User: A lone tyrosine sits among the aliphatic and polar residues of a site on a UspA domain-containing protein from Micrococcaceae. How does this 65-residue minibinder meet that site?

Target: MKDTTNPPRIVVGVDGSESSINALREAASLAKDLNGTVDAIAVWAAPTKRASYEAVGIGHFAEGAQQTIDQALQDAFANERPAHVHARVEQGSAAPILAEASRGARYLVVGRRGHGGLMGLVLGSVSAQSINQAHCPVIVVK

Starting binder: MSIISIFLTSPLTAREIRDRYKENGEDAARYFGELFKKRGWDLAEASIYKKNDKLVVEIVFRRPN

In silico complex, binder last:
């Protein structure tokens, strides 16, 4: 292993879907085998309409994203989150955020699909955009 | 049946990725095949195709549920 000077970092996108939870599990397992870490990222976007901000406050949407990633960690690992898995929320569009996070990462891991779609080879929009924009190999987990 | 697909994009960056994974020389499918085989994944397909003016190397692994 030539990359022991910087522990490998694996980024995983989490939106709470079953495939993103599977992606989280695989990212954690792979990072453990590589003696690395996982950055699990849930992405949220503020509404563009001012009335939505004023009605609930922009912090409400960040809390929603935090609840999403907390629930995904619970679903993936129950009450035993691995010490090498770190979670955060980011504001913006999912694919550009994940692509920027992939700079310097060993892998970017995403679920094959978020919601909807057909069986087989159909990729969700975040997965397809991540393959196009990432700065490291992309692992898509079904 | 569980599926993992690995995507390497842009042939201009594929050399850099191969160099990072020097344990398997220049063959990305061989490198990832060995990496995932010990995790119980079997290599199913490897293909190269063009999408959005980029070459994409797609490597597919399967594992029984």
């Amino acid at each position: 292993m030539k990359d022991t000077t910087n522990p490998p970092r694996i980024v995983v996108g989490v939106d709470g879907s079953e495939s993103s939870i599977n992606a989280l599990r695989e990212a954690a397992s792979l990072a453990k085998d590589l003696n690395g870490t996982v950055d699990a990222i849930a992405v949220w976007a503020a509404p563009t309409k001012r009335a939505s901000y004023e009605a609930v406050g922009i912090g409400h949407f960040a809390e929603g994203a935090q609840q999403t990633i907390d629930q995904a960690l619970q679903d993936a690992f129950a009450n035993e989150r691995p010490a090498h898995v770190h979670a955060r929320v980011e504001q913006g569009s999912a694919a550009p955020i994940l692509a920027e996070a992939s700079r310097g990462a060993r892998y970017l891991v995403v679920g094959r699909r978020g919601h909807g779609g057909l069986m087989g080879l159909v990729l969700g929009s975040v997965s397809a955009q991540s393959i196009n924009q990432a700065h490291c190999p992309v692992i898509v987990v079904k | 049946m569980s599926i993992i697909s690995i995507f390497l994009t842009s042939p201009l960056t594929a050399r850099e990725i191969r160099d990072r994974y020097k344990e398997n020389g220049e063959d990305a499918a061989r490198y990832f095949g060995e990496l995932f085989k010990k995790r119980g994944w079997d290599l199913a397909e490897a293909s190269i195709y063009k999408k959005n003016d980029k070459l994409v190397v797609e490597i597919v692994f399967r594992r029984p549920n």

Expert: The structures here are modelled and the binding outcomes are computed from them, so neither is measured. The binder's first strand pairs with the target backbone at Val138, Val140 and Lys142. Its helix sets Phe32 against that tyrosine, target Tyr107, and also reaches a target helix bearing Glu26, Leu30 and Asp33. Each design is compared with its parent, the best design so far.

User: What happens with p.Ile3Trp + p.Trp41His?

Expert: The design is predicted to bind far more weakly. In the parent, Ile3 lies against target Lys142 and Trp41 against target Glu26. Afterwards the binder cannot be placed reliably, so neither substitution can be singled out.

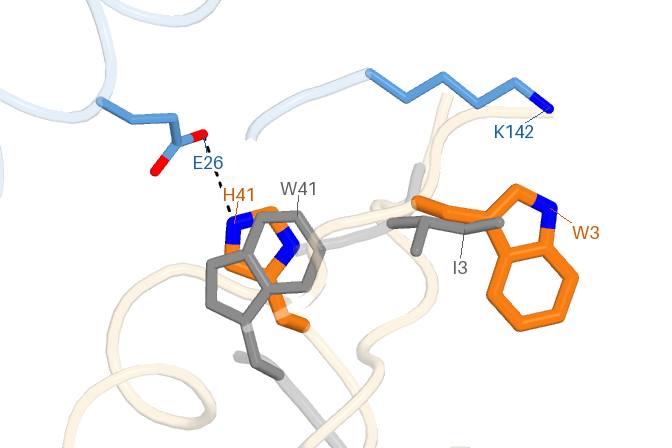
Close-up of p.Ile3Trp + p.Trp41His, with old side chains gray, new ones orange, and target Glu26 and Lys142 blue. Here and below, any dashes link polar atoms that lie close in one sampled model; some don't hold up in repeat predictions, and the text doesn't count them.

User: And p.Arg39Leu, in the binder's helix?

Expert: It comes out ahead in the prediction and becomes the parent. Arg39 forms salt bridges with target Glu26 and Asp33 and a hydrogen bond with Ser29, whereas leucine simply rests against Asp33. The pose shifts, bringing binder Phe36 onto target Leu30 and Tyr107, and binder Ile4 onto target Ile139. This added nonpolar contact probably outweighs the lost salt bridges.

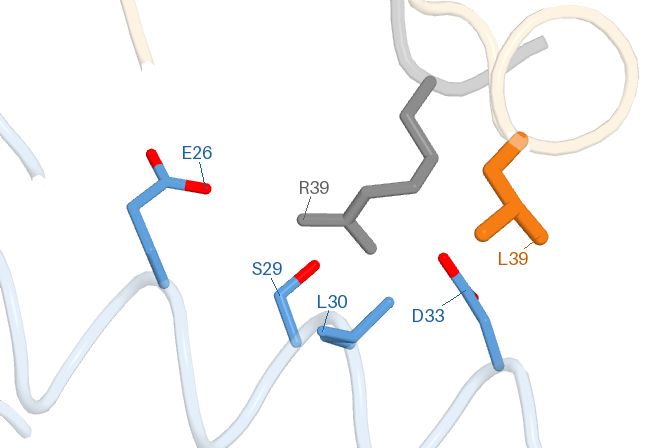
The p.Arg39Leu substitution beside target Glu26, Ser29, Leu30 and Asp33.

User: What about p.Ile6Val + p.Asp27Lys?

Expert: The pair outperforms the parent in silico and is carried forward. Binder residue 6 only grazes target Pro137, Val138 and Ile139 in either form, and residue 27 has no lasting contact. Binder Phe36 even loses target Leu30, so the contacts do not explain the gain.

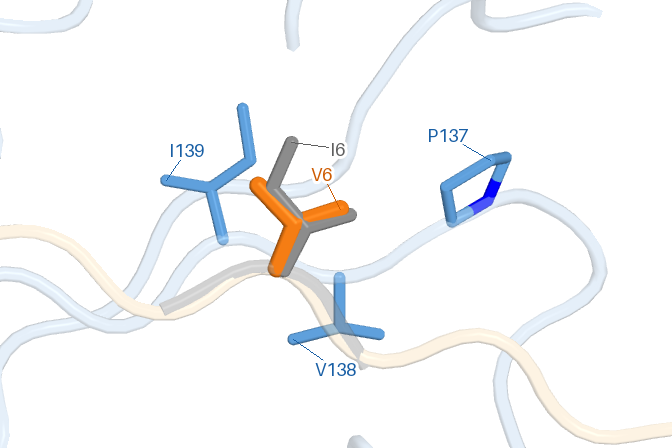
The p.Ile6Val substitution with target Pro137, Val138 and Ile139.

User: How does p.Phe36Tyr + p.Trp41Tyr fare?

Expert: It is far inferior by the score. Binder Phe36 sits against target Tyr107 and Ile139, while Tyr36 only brushes target Glu26, Leu30 and Ile139. Binder Tyr41 hydrogen-bonds to target Glu26 in place of tryptophan's packing. A hydroxyl at position 36 may suit its nonpolar surroundings poorly, though losing the larger ring at 41 could also matter.

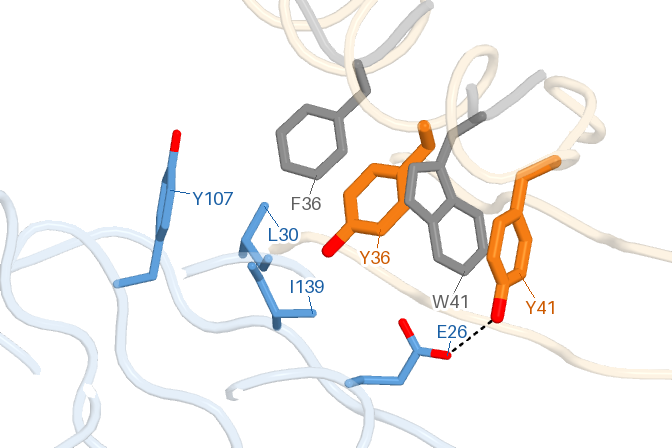
The p.Phe36Tyr + p.Trp41Tyr pair with target Glu26, Leu30, Tyr107 and Ile139.

User: What does p.Ile4Leu + p.Asn24Tyr do?

Expert: This design is predicted to bind more tightly and becomes the parent. Binder Leu4 keeps isoleucine's contacts with target Ile139 and Val141, and residue 24 stays off the interface. The pose shifts so that binder Leu35 and Leu39 reach target Leu30, and binder Trp41 hydrogen-bonds to target Glu26. Better seating against the target helix may explain the gain, but neither substitution is tested alone.

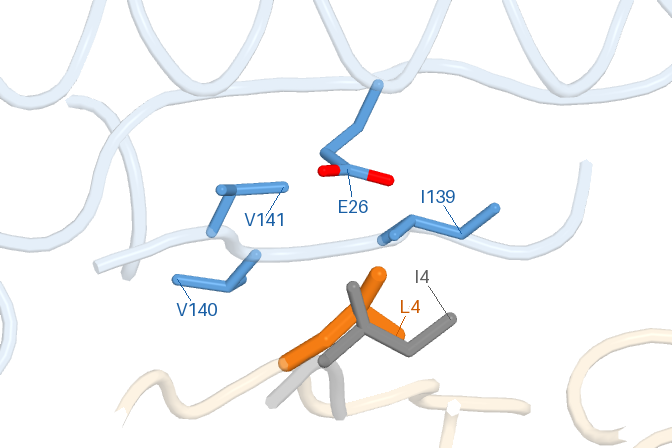
The p.Ile4Leu substitution with target Glu26, Ile139, Val140 and Val141.

User: And p.Ser10Ala + p.Asp42Thr?

Expert: It underperforms in silico. Neither position holds the target before or after, yet binder Leu35 and Leu39 lose target Leu30, and binder Trp41 loses its hydrogen bond to target Glu26. That suggests an indirect effect on how the binder sits.

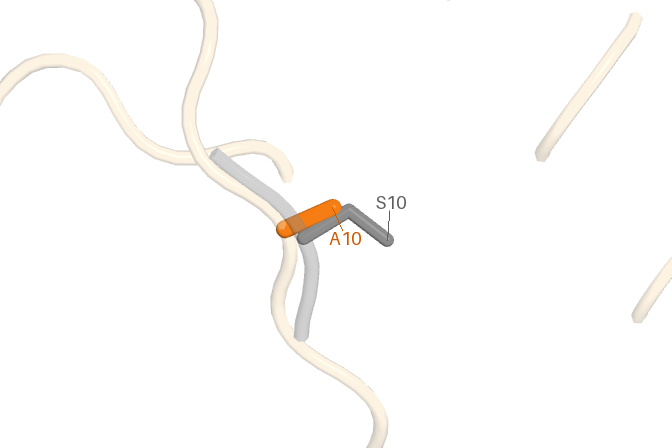
The p.Ser10Ala substitution, with no target residue near enough to draw.

User: What about p.Lys51Leu?

Expert: It is expected to reduce affinity. Neither lysine nor leucine at this position on the binder's second strand steadily touches the target, so the contacts offer no explanation.

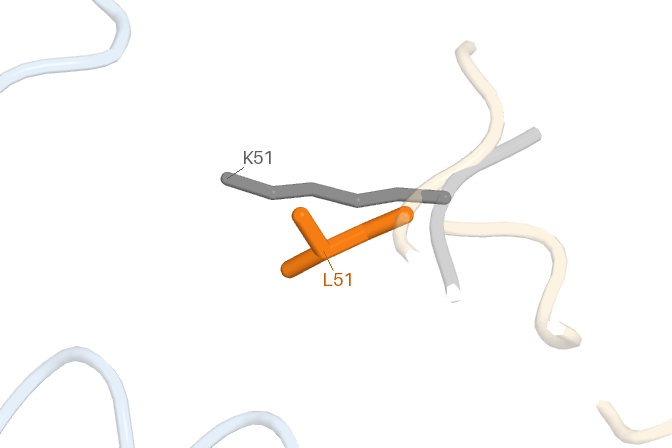
The p.Lys51Leu substitution, with no target residue in drawing range.

User: How does p.Thr9Glu + p.Tyr31Ile compare?

Expert: It comes out far behind in the prediction. In the parent, Thr9 leans on target Ile131 and Tyr31 skims target Tyr107, but the new design has no dependable placement. A charge beside nonpolar Ile131 could be costly, although that effect is not isolated.

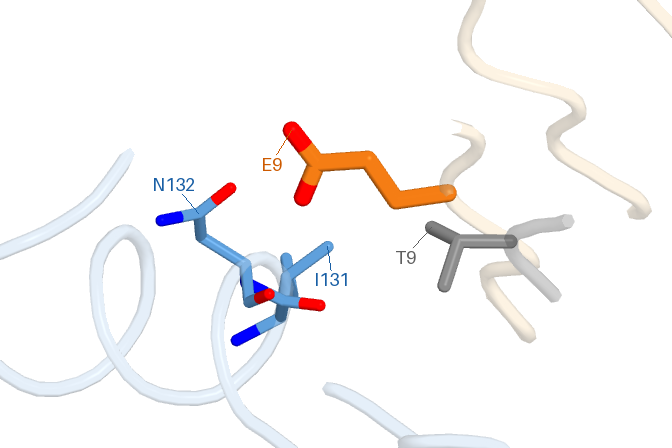
The p.Thr9Glu substitution with target Ile131 and Asn132.

User: What follows from p.Leu4Phe + p.Phe36Tyr?

Expert: The binder is predicted to bind much more weakly. The parent's Leu4 and Phe36 both meet target Ile139, and enlarging them leaves the binding geometry uncertain. Crowding is plausible, and Tyr36 now appears in two large losses, though never alone.

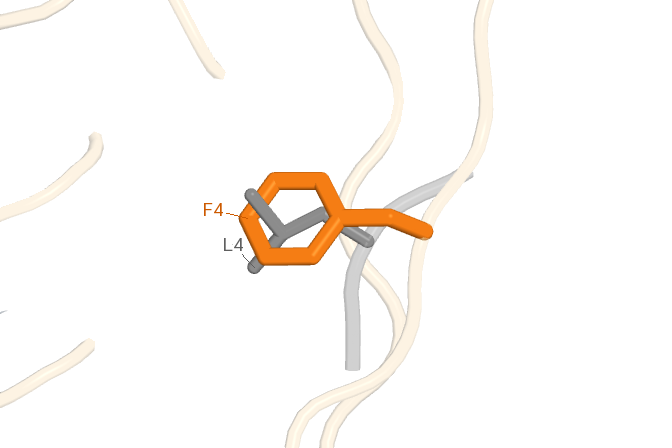
The p.Leu4Phe substitution, with the old binder laid onto the new pose and no target residue near enough to draw.

User: And p.Glu45Leu + p.Val60Phe?

Expert: By the score, it is far inferior. These positions on the binder's second and third strands have no persistent target contact in either design, which leaves the drop unexplained.

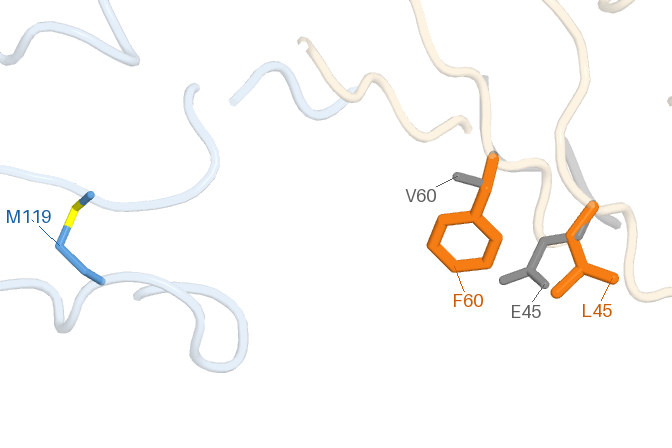
The p.Glu45Leu + p.Val60Phe pair with target Met119.

User: What about p.Ser5Phe + p.Leu8Val, on the pairing strand?

Expert: It underperforms by a wide margin in silico. Binder Phe5 keeps serine's backbone bond to target Val140 and adds contact with Met119 and Leu121, while binder Val8 still meets target Pro137. However, binder Ile3 loses its backbone bond to target Lys142, Leu4 loses target Val141, and Leu35 loses target Leu30. The new contacts seem to come at the expense of the strand pairing.

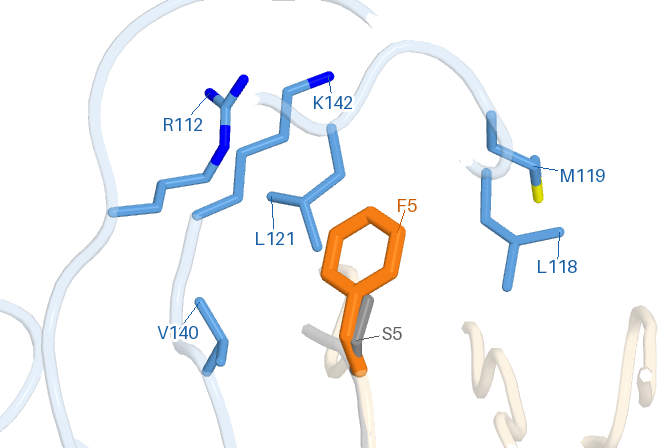
The p.Ser5Phe substitution with target residues including Met119, Leu121, Val140 and Lys142.

User: How does p.Leu4Tyr + p.Leu39Ile do?

Expert: It comes out behind in the prediction. Binder Tyr4 keeps target Ile139 but trades Val141 for packing and a hydrogen bond with Glu26. Binder Ile39 keeps target Asp33 but not Leu30. In the shifted pose, binder Trp41 moves from target Glu26 to Ile139, so the tyrosine may be displacing a useful partner.

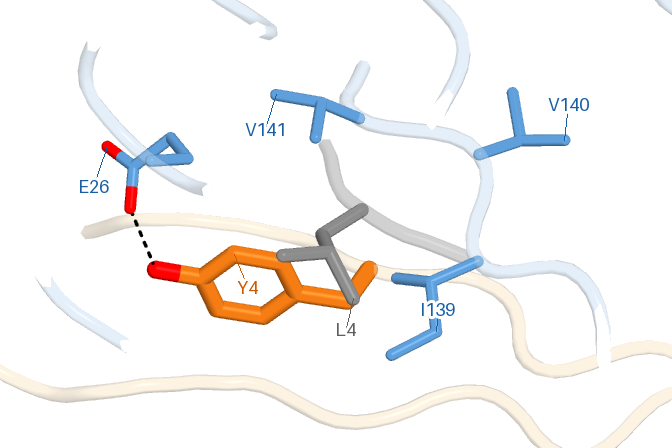
The p.Leu4Tyr substitution with target Glu26, Ile139, Val140 and Val141.

User: And p.Leu4Val + p.Val6Asn?

Expert: The pair is expected to reduce affinity sharply. The parent's Leu4 covers target Ile139 and Val141, with Val6 lightly touching the same strand, and no reliable complex emerges after the change. Valine's shorter reach or asparagine's low preference for strands could be responsible.

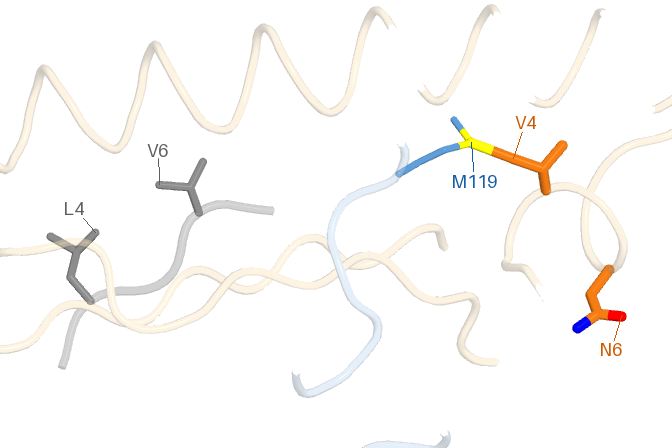
The p.Leu4Val + p.Val6Asn pair, with the old binder laid onto the new pose and target Met119 drawn.

User: What does p.Ala46Val change?

Expert: The prediction is about level, so the parent stays. Neither side chain engages the target. Elsewhere, binder Leu39 gains contact with target Ser29 and binder Lys54 a hydrogen bond to target Asn132, without evident benefit.

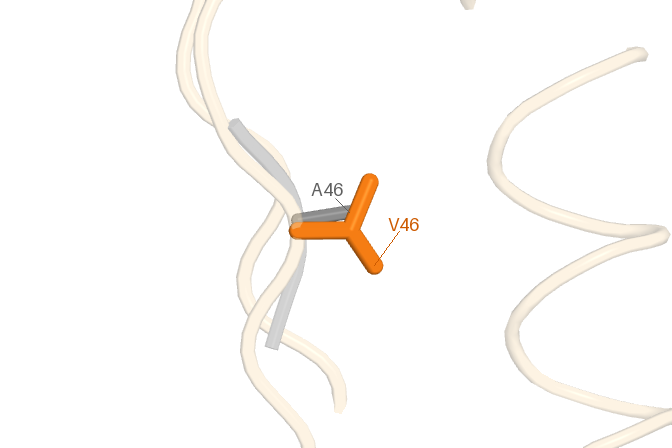
The p.Ala46Val substitution, with no target residue close enough to show.

User: What about p.Leu35Phe + p.Leu39Val?

Expert: This design is predicted to bind more weakly. Binder Phe35 keeps target Leu30 and adds Leu34, but binder Val39 gives up Leu30 and retains only Asp33. Binder Trp41 also loses target Glu26, and Leu4 loses target Val141. Both beta-branched replacements at 39 miss Leu30, hinting that leucine's shape fits better, although each comes with another substitution.

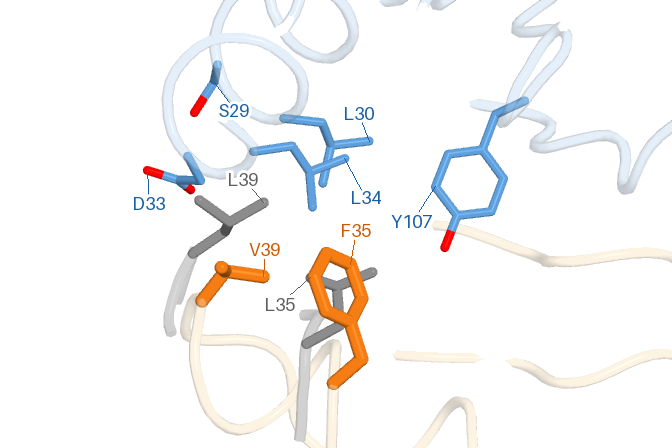
The p.Leu35Phe + p.Leu39Val pair with target Ser29, Leu30, Asp33, Leu34 and Tyr107.

User: And p.Leu12Ile?

Expert: It roughly ties with the parent in silico and is not kept. This binder loop position has no stable target contact with either isomer.

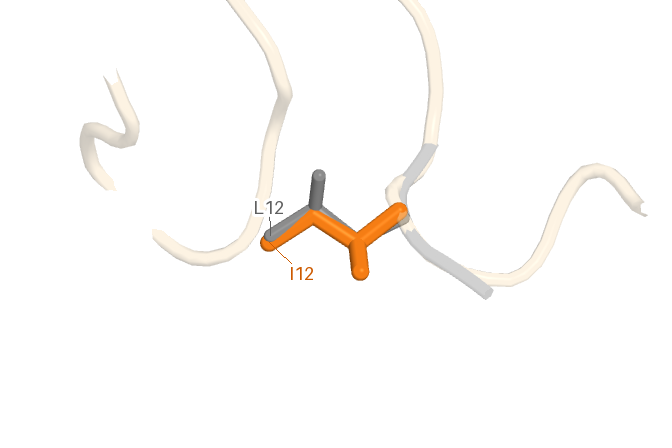
The p.Leu12Ile substitution, with no target residue within drawing distance.

User: How does p.Val60Thr fare?

Expert: Predicted affinity is essentially unchanged, and the parent stays. Neither residue holds the target, and threonine's similar shape probably lets the binder strand accommodate it.

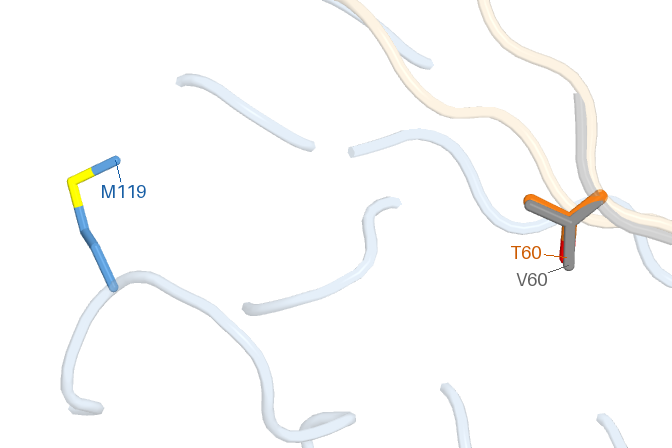
The p.Val60Thr substitution with target Met119.

User: What about p.Glu45Gln + p.Arg63His?

Expert: It is inferior by the score. Binder Arg63 forms a salt bridge with target Glu26 that the shorter, mostly neutral histidine does not. Binder residue 45 has no steady contact either way. The lost bridge is a likely cause, but both designs that replace Glu45 fall behind, so it may contribute too.

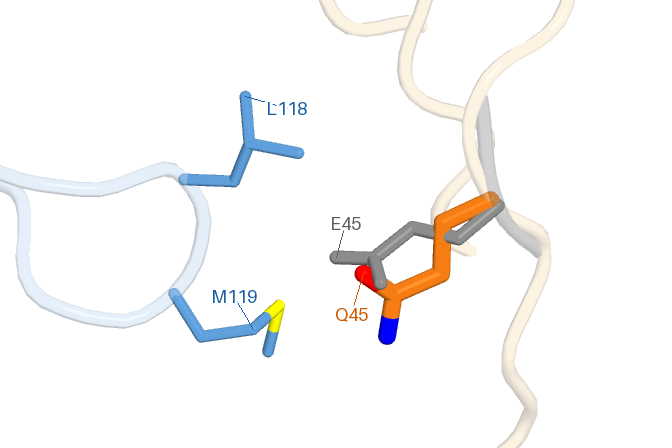
The p.Glu45Gln substitution with target Leu118 and Met119.

User: Which design is best overall?

Expert: The one carrying p.Ile4Leu + p.Ile6Val + p.Asn24Tyr + p.Asp27Lys + p.Arg39Leu. It is predicted to bind far more tightly than the starting binder, with a confidently modelled interface.

Final binder: MSILSVFLTSPLTAREIRDRYKEYGEKAARYFGELFKKLGWDLAEASIYKKNDKLVVEIVFRRPN

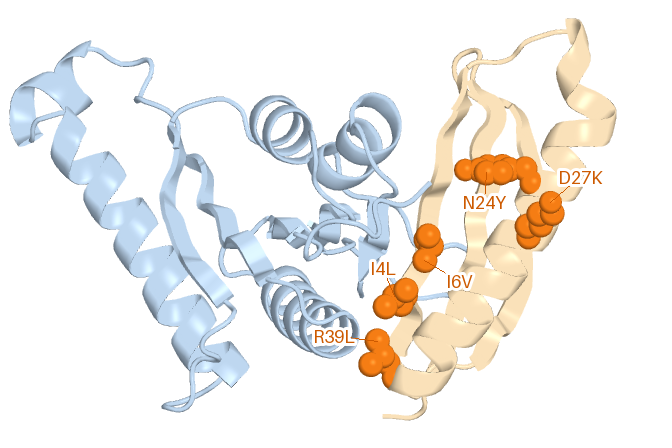
The whole final complex, with the target pale blue, the binder pale orange and side chains that differ from the start as orange spheres.

User: What does this target want from a binder?

Expert: The predictions favor a strand whose backbone, at binder positions 3, 5 and 7, pairs with target Lys142, Val140 and Val138. Uncharged side chains along it cover a nonpolar surface: Leu4 on target Ile139 and Val141, Phe7 and Thr9 on target Ile131, and Leu8 on target Pro137.

On the binder helix, they favor phenylalanine at 32 against target Tyr107, with Leu35, Phe36 and Leu39 gathered around target Leu30. Leucine over arginine at 39 is the only gain traced to a single substitution. Polar contacts line the rim, where binder Trp41 and Arg63 meet target Glu26, Lys38 meets target Asp33, and Lys54 meets the backbone of target Asn132.

The predictions disfavor designs with aromatics or valine at binder position 4, a bulky ring at 5, a negative charge at 9, tyrosine at 36, beta-branching at 39, or replacements for Trp41 or Arg63, though all that evidence comes from paired substitutions. Above all, they favor keeping the strand pairing and the cluster around target Leu30 intact over reaching for extra contacts.